User: A tryptophan on a strand stands out at this site, which also holds two phenylalanines, a pair of loop glycines and several arginines. The target is an ABC transporter ATPase from a Gemmatimonadota bacterium.

Target sequence: MPVVSFTQLPDDARVWIFGTVSPVDDIDAGRMLAEVDAFLLQWKAHGHPLTAARDWRDERFLVIGIDQQSEGASGCSIDGLFRILQGLERAIGSSLVSGGRVFYRDGLQLVHSITRQEFETMAKRLEVGPDTLVFDTTLTTAAAYRTAFEGPVSAGWHATLLPAE

Starting minibinder, 84 residues: NRERIRRWREIVEEILKEVQEQWNRQNPDEPVELKPEFEGDKARIEATFTDPDGSKETIYEELPLSFESKDAQAYDVLTWLQER

Here is the predicted structure of the unmutated complex.
């Protein structure tokens, strides 16, 4: 089956996590996801369909996963994914492959995208801290995505952004 | 073999230039300089960050020979920079 739910992917399935600078409203998200779903339905490596899943969360995160146990992606097939993403970036006016961004949830449950330096400045002002919920876009497996995508600063690499004593 | 390694080295240089430019656009107050060091079919990537106070931090990662796409490798390098 070429497109499945994320819960059906094996633990070692490869994932890519993309986050936008600004929230994507329902109309733009619907258009984007229609393009993503159309691509996933025809996505192949070595002439065989890839078993893939996508997730869309918090008006800003697109997550793509593939089952490596059935048919692994090839360089050409992965180029196809990133070509589609480049087109989507232009359509929504935001980068999907953004290094250096921190995504966190504030006390009003709103998700923000800010620079690492802005987050460090907030941490020095005690506006964020070890218990602040952040999103780890560096995760590469379905298991990690299902269990550790959103979690406290103290649980992962974001802890390095807190001030030294 | 030599042609494949030569082509791969060119791709690595393109990846590092693109990743450096993208990082620096997103992080103008904490820019990075990326340099490859090639040995045979291996590349050691040197990333030097400049902090806002002018101090520098350097980290290293080995990037093995890969025939995967330029964009997929760029994503991996960006992910690695993010975790510093």
């Amino acid at each position: 089956m070429p497109v499945v739910s994320f819960t059906q992917l094996p633990d070692d399935a490869r994932v890519w996590i993309f986050g936008t600078v600004s929230p994507v409203d329902d109309i733009d998200a619907g258009r984007m996801l229609a393009e993503v779903d159309a691509f996933l339905l025809q996505w192949k490596a070595h002439g065989h369909p890839l078993t893939a899943a996508r997730d869309w969360r918090d008006e800003r995160f697109l997550v793509i996963g593939i089952d490596q146990q059935s048919e692994g992606a090839s360089g050409c097939s992965i180029d196809g994914l990133f070509r589609i993403l480049q087109g989507l970036e232009r359509a929504i006016g935001s980068s999907l492959v953004s290094g250096g961004r921190v995504f966190y949830r504030d006390g009003l449950q709103l998700v923000h995208s800010i620079t690492r330096q802005e987050f460090e400045t907030m941490a020095k002002r005690l506006e964020v801290g070890p218990d602040t919920l952040v999103f780890d876009t560096t995760l590469t497996t379905a298991a990690a995505y299902r269990t550790a995508f959103e979690g406290p600063v103290s649980a992962g690499w974001h802890a390095t952004l807190l001030p030294a004593e | 073999n030599r042609e494949r390694i030569r082509r791969w080295r060119e791709i690595v240089e393109e990846i590092l230039k693109e990743v450096q430019e993208q990082w620096n656009r997103q992080n103008p107050d904490e820019p990075v300089e990326l340099k490859p060091e090639f040995e045979g079919d291996k590349a050691r990537i040197e990333a030097t960050f400049t902090d806002p106070d002018g101090s520098k931090e350097t980290i290293y990662e080995e990037l093995p020979l890969s025939f995967e796409s330029k964009d997929a490798q760029a994503y991996d390098v960006l992910t690695w920079l993010q975790e510093r």

What do D71Y and E83Q, both in the binder's second helix, do together?

Model: All structures and binding effects here are computed, with no binder made or tested. For this mutant, predicted binding is improved, and it becomes the parent sequence. D71 puts a negative charge beside target D79; Y71 removes it, hydrogen-bonds to D79 through its backbone and lies against target F82, R83 and Q86. Q83 keeps the glutamate's contacts with target T138 and W157. Relief of repulsion is a plausible cause, though neither substitution is isolated.

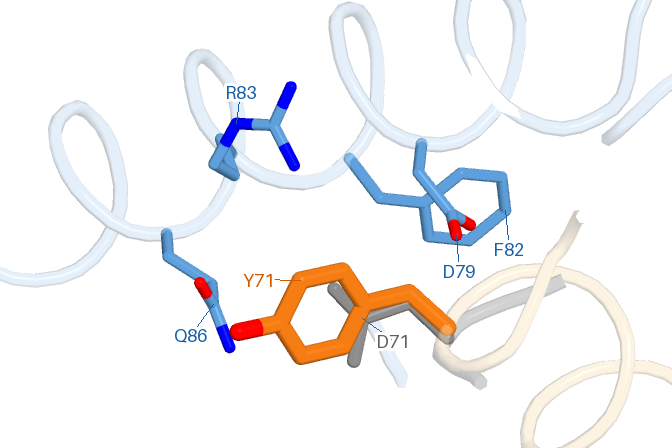
D71Y with target D79, F82, R83 and Q86, showing the old side chain in gray, the new in orange and target residues in blue. Only one of the repeated predictions is pictured each time, with dashes for its possible hydrogen bonds; the text follows the consensus of the predictions, so the two can differ.

User: What about N27K, in the loop after the first helix?

Model: N27K is predicted to impair binding severely. N27 only grazes target G99, G100 and R116, and the mutant cannot be placed reliably on the target. Repulsion between lysine and R116 is one possible reason.

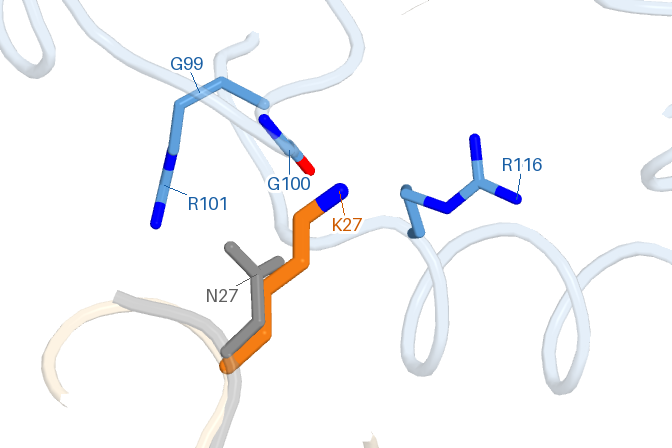
N27K overlaid on the parent's pose, with target G99, G100, R101 and R116.

User: And Q82R, late in the second helix?

Model: The predicted effect is strongly negative. Q82 hydrogen-bonds to the backbone of target G100 and R101 and nestles against T138 and W157. The mutant has no dependable pose; arginine may be too long, or unwelcome near the target's own arginines.

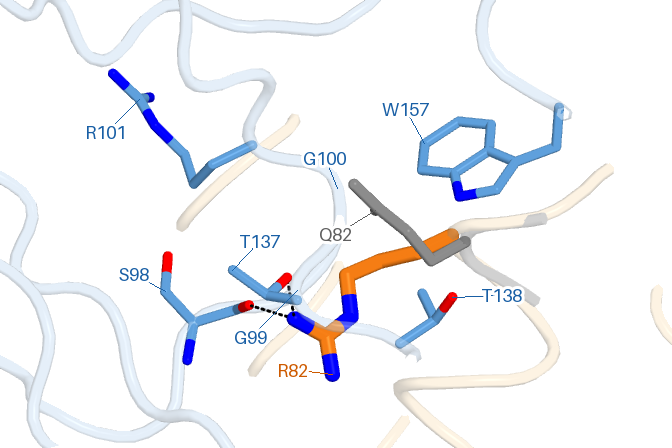
Q82R with target G100, R101, T138 and W157.

User: Suppose the loop substitution E68G comes with T79Y in the second helix?

Model: Predicted binding is reduced. G68 gives up the glutamate's contacts with target G75 and C76. Y79 reaches target T137 as well as T138, but binder Y75 loses its hydrogen bond to T137 and binder Q82 its contact with T138. A looser loop or a crowding ring could be responsible.

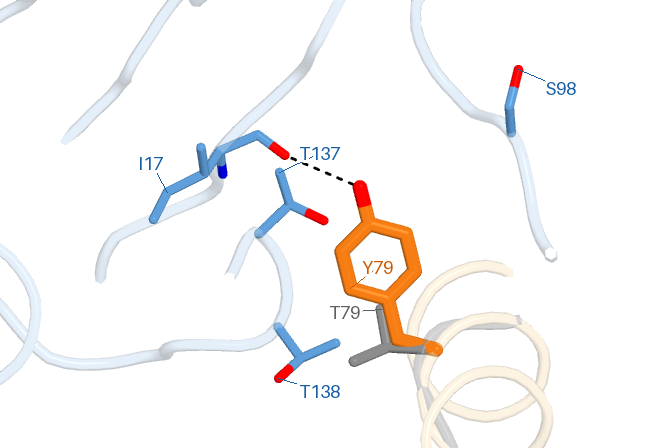
T79Y with target I17, S98, T137 and T138.

User: How does A72N, early in the second helix, fare?

Model: It is predicted to be helpful, and it joins the parent sequence. A72 rests on target F82, whereas N72 meets target I78 and hydrogen-bonds to W16, the strand tryptophan. A short amide seems well suited to the indole NH, although contacts also rearrange around binder Q26 and N27, and binder E30 loses its salt bridge to target R116.

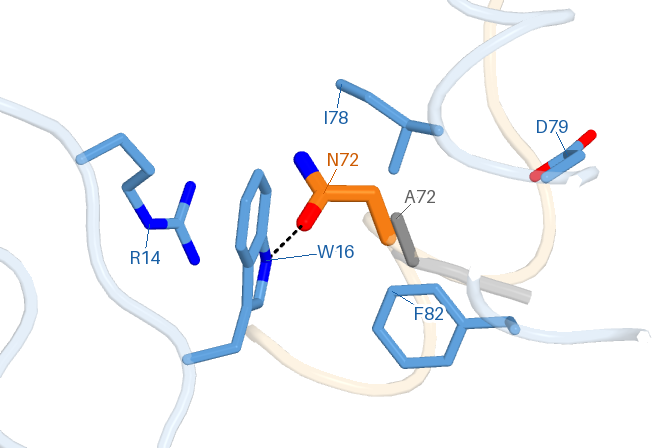
A72N with target W16, I78 and F82.

User: What of E30D in a loop, with L81M in the second helix?

Model: Predicted binding is essentially unchanged, so the parent sequence stays. E30 sits near the like-charged target E120, while D30 touches target Q117. L81 only brushes target R116, and M81 has no stable contact, suggesting that both positions are peripheral.

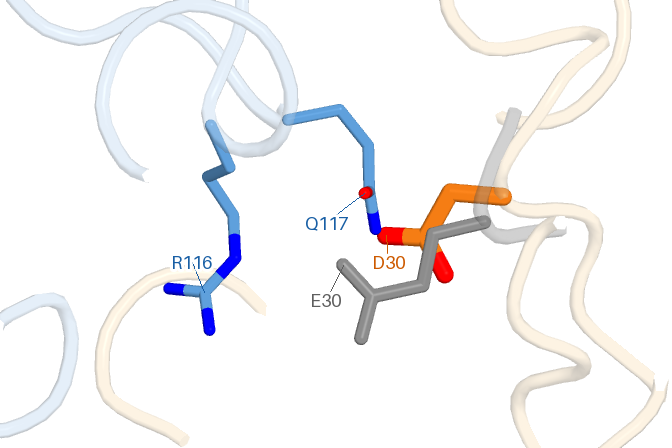
E30D with target R116 and Q117.

User: And S69V, just before the second helix, with N72Q?

Model: This pair is predicted to be very harmful. Valine lacks the hydroxyl with which S69 hydrogen-bonds to target D79, and it also loses contact with target I78. Q72 still bonds to target W16. The missing hydroxyl is therefore a suspect, but the longer amide may share the blame.

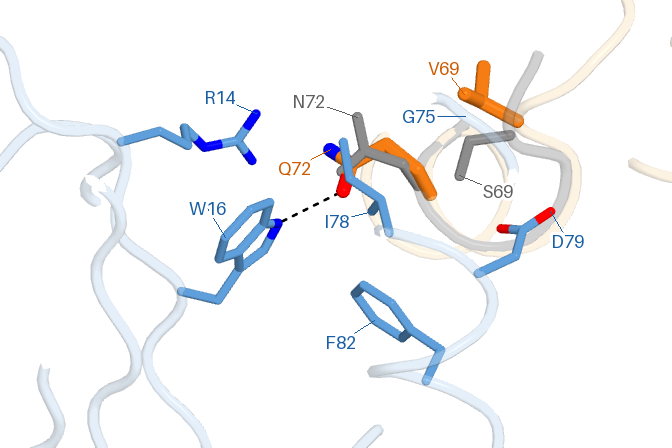
S69V and N72Q with target W16, G75, I78 and D79.

User: What happens with K70R and Y71W, at the start of that helix?

Model: They are predicted to impair binding. Either basic residue at 70 merely skims target D79. W71 covers target D79, F82 and Q86 as tyrosine does, but loses the backbone hydrogen bond to D79. The larger ring may shift the helix, though its effect cannot be separated from that of K70R.

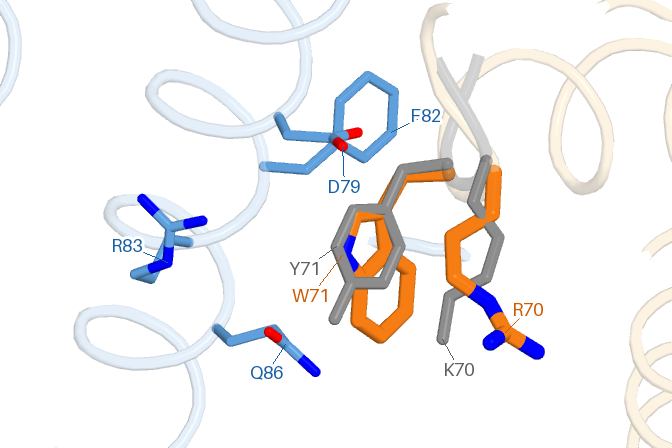
K70R and Y71W with target D79, F82, R83 and Q86.

User: What about D51Y, on the binder's second strand?

Model: The predicted effect is positive, and this mutant becomes the parent sequence. D51 has no lasting contact, and Y51 only just reaches target Q117, which explains little. The benefit may be indirect, since binder D29 gains a hydrogen bond to target T115, and the backbone of binder Q26 gains one to target R101.

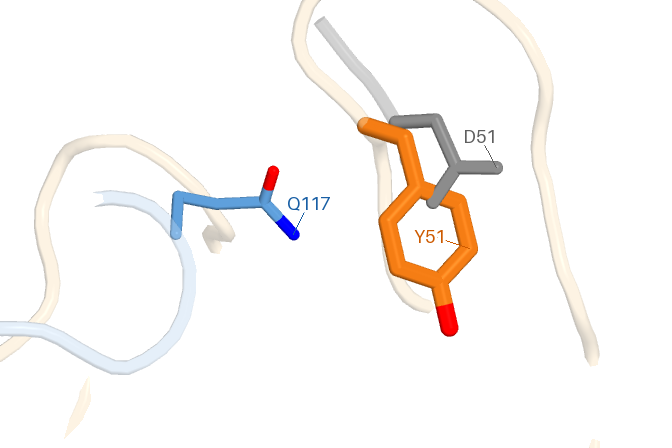
D51Y with target Q117.

User: And D76E, midway along the second helix?

Model: It is predicted to be harmless, but offers no gain and is not kept. Both acids form a salt bridge with target R14, whose flexible side chain probably accommodates either length.

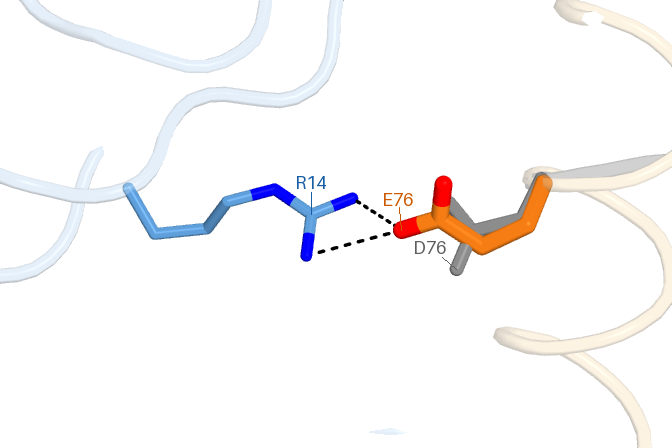
D76E with target R14.

User: How about T79Q with R84Q, at the binder's C-terminus?

Model: Predicted binding is about the same, and the parent sequence stands. Q79 keeps the contact with target T138 and bonds to the backbone of target S98, while Q84 removes a positive charge near target R116. Binder Y75 loses its bond to target T137, perhaps offsetting those gains.

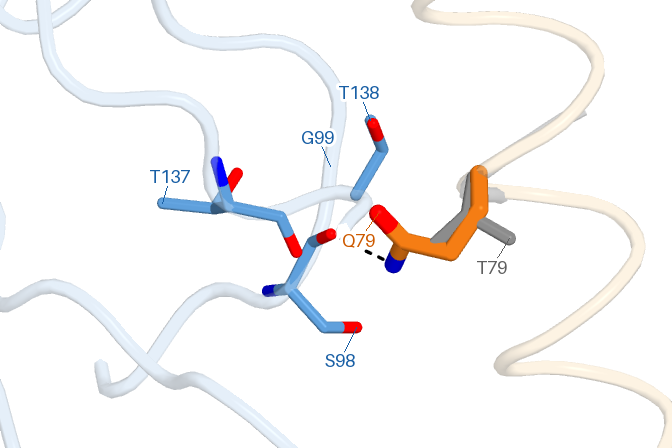
T79Q with target S98, G99, T137 and T138.

User: What does the loop substitution N27R do?

Model: Predicted binding is sharply reduced. In this parent, N27 touches target G100 and hydrogen-bonds to the backbone of target R116. R27 bonds to the G100 backbone instead and brings its charge close to R116. Taken with N27K, this suggests that long, positive side chains fit poorly here.

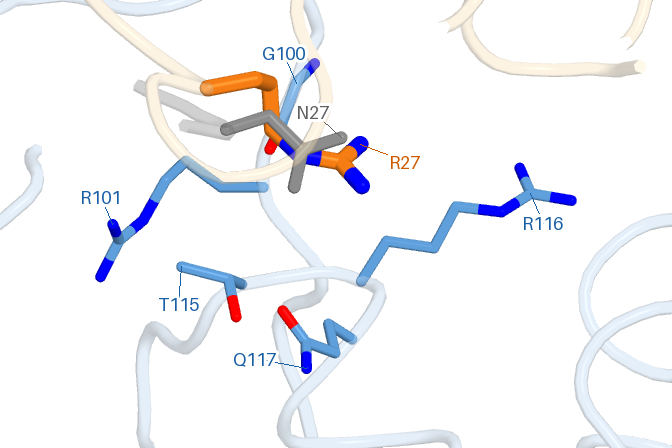
N27R with target G100, R101 and R116.

User: And R84A on its own?

Model: The predicted effect is neutral, and it is not carried forward. Alanine removes the like charge beside target R116 and bonds to it through the backbone, but binder N27 and Y75 each lose a hydrogen bond. The terminal charge seems to cost little.

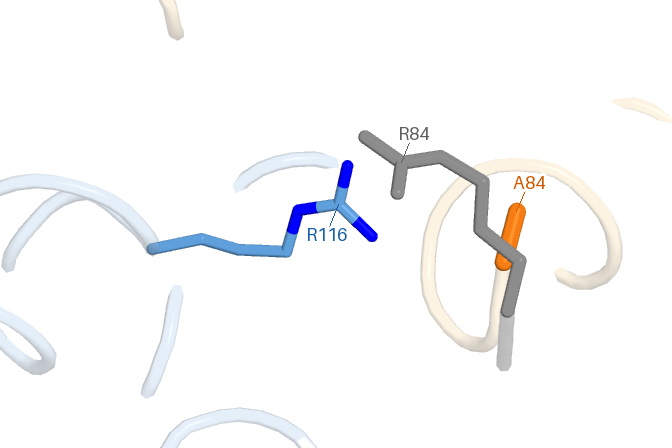
R84A with target R116.

User: What about P52D in a loop, with L78A in the second helix?

Model: Together they are predicted to impair binding greatly. P52 rests against target Q117, which D52 hardly reaches, and binder E30 loses its hydrogen bond to Q117. Leucine and alanine at 78 both make only glancing contact with target S98 and G99. Losing the rigid proline may unsettle the loop, but L78A could contribute too.

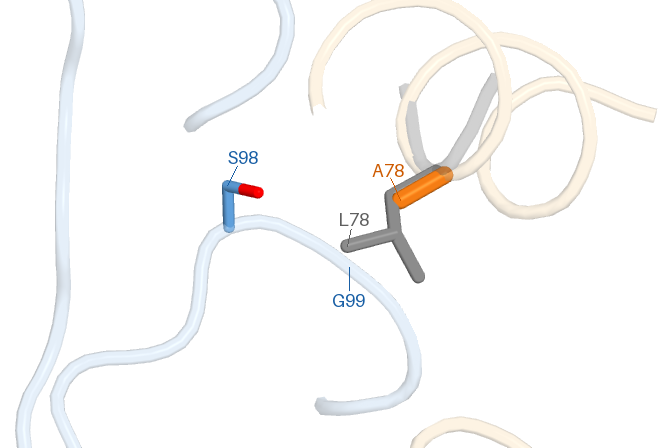
L78A with target S98 and G99.

User: How do the loop substitutions P28N and E68Y fare?

Model: Their predicted effect is strongly negative. P28 lightly touches target T115, as E68 does target G75 and C76, and neither replacement holds a contact. Such small losses hardly explain the drop, although binder W23 and N27 also lose contacts with target R116.

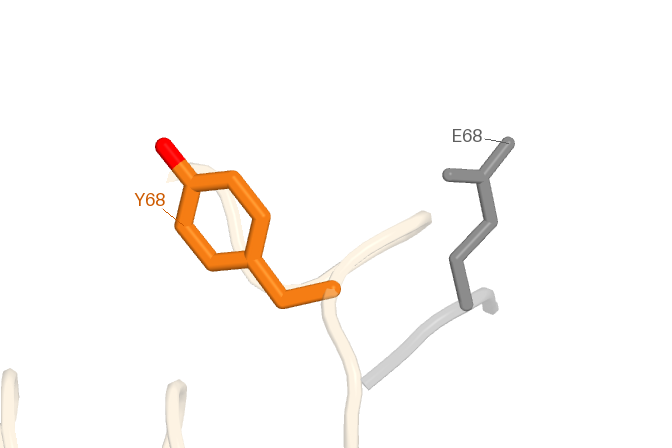
E68Y, with the parent binder overlaid on the mutant's pose.

User: And S55G, on the third strand?

Model: Predicted binding is unchanged, as is the parent sequence. Neither residue engages the target in any sustained way.

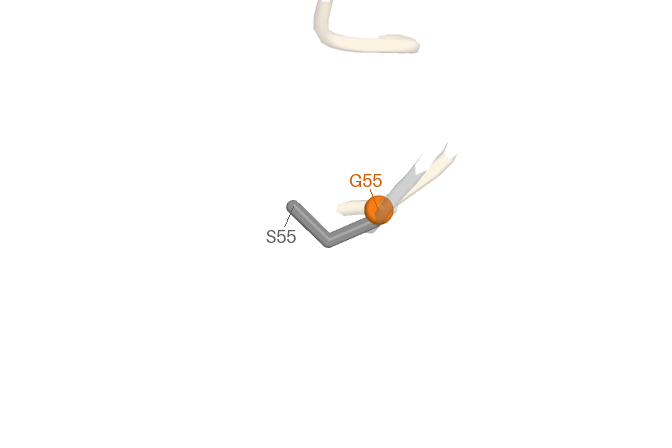
S55G, with no target residue near enough to draw.

User: What does Y71N do in the second helix?

Model: It is predicted to be harmless, though the parent sequence keeps tyrosine. N71 hydrogen-bonds to target D79 and touches F82, giving up target R83 and Q86. The ring thus looks dispensable, and any earlier gain at this position probably comes from removing the acid.

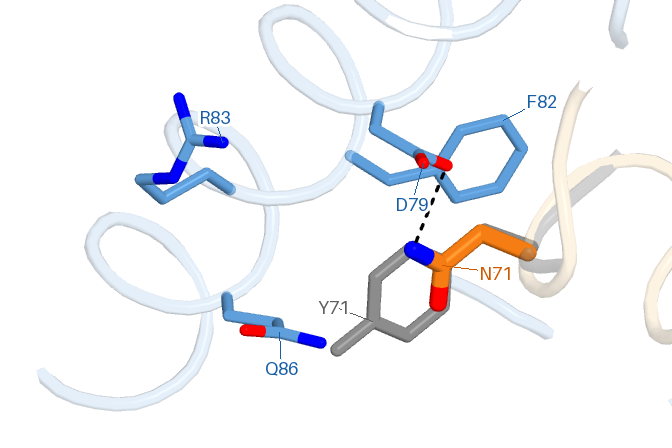
Y71N with target D79, F82, R83 and Q86.

User: And P28F in the loop, with L78V in the helix?

Model: Predicted binding is about level, so neither is kept. F28 settles against target T115 and V78 against target G99, where the old residues make only faint contact. Closer packing here apparently adds little.

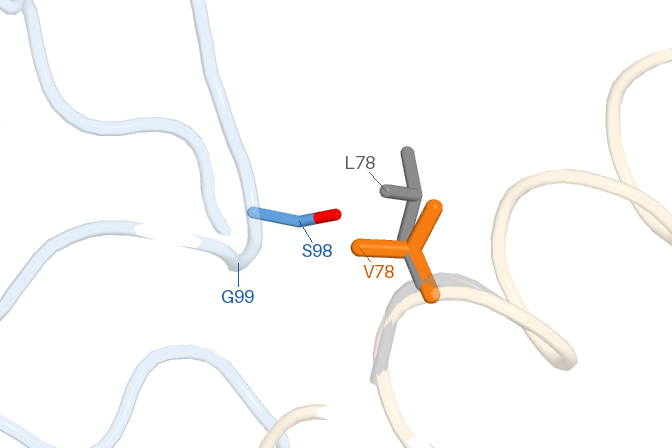
L78V with target S98 and G99.

User: Which design comes out best, and what does this target want?

Model: The best carries D51Y, D71Y, A72N and E83Q, with a confidently modelled interface and predicted binding greatly improved over the start.

Final sequence: NRERIRRWREIVEEILKEVQEQWNRQNPDEPVELKPEFEGDKARIEATFTYPDGSKETIYEELPLSFESKYNQAYDVLTWLQQR

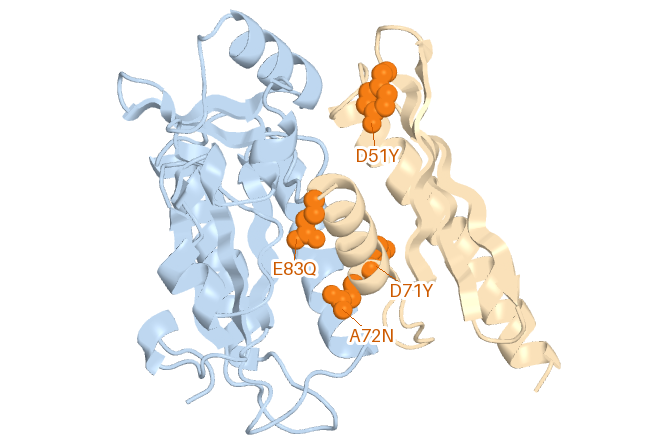
The final complex, with the target pale blue, the binder pale orange and the substituted side chains as orange spheres.

The predictions favor a second helix that carries most of the interface. Binder Y75, never varied, lies against target W16, F18 and F82. Around it, they favor an uncharged tyrosine or asparagine at 71 beside target D79, asparagine at 72 for target W16, either acid at 76 for target R14, and glutamine at 82 for the backbone of target G100 and R101. Binder T79 and Q83 cover target T138.

In a second patch, binder W23, Q26 and N27 meet the target loop from V97 to R101, and tyrosine is preferred to aspartate at binder position 51, near target Q117.

The predictions argue most clearly against long, positive side chains at binder positions 27 and 82. They also favor keeping binder S69, P52 and E68, though that evidence comes only from paired substitutions.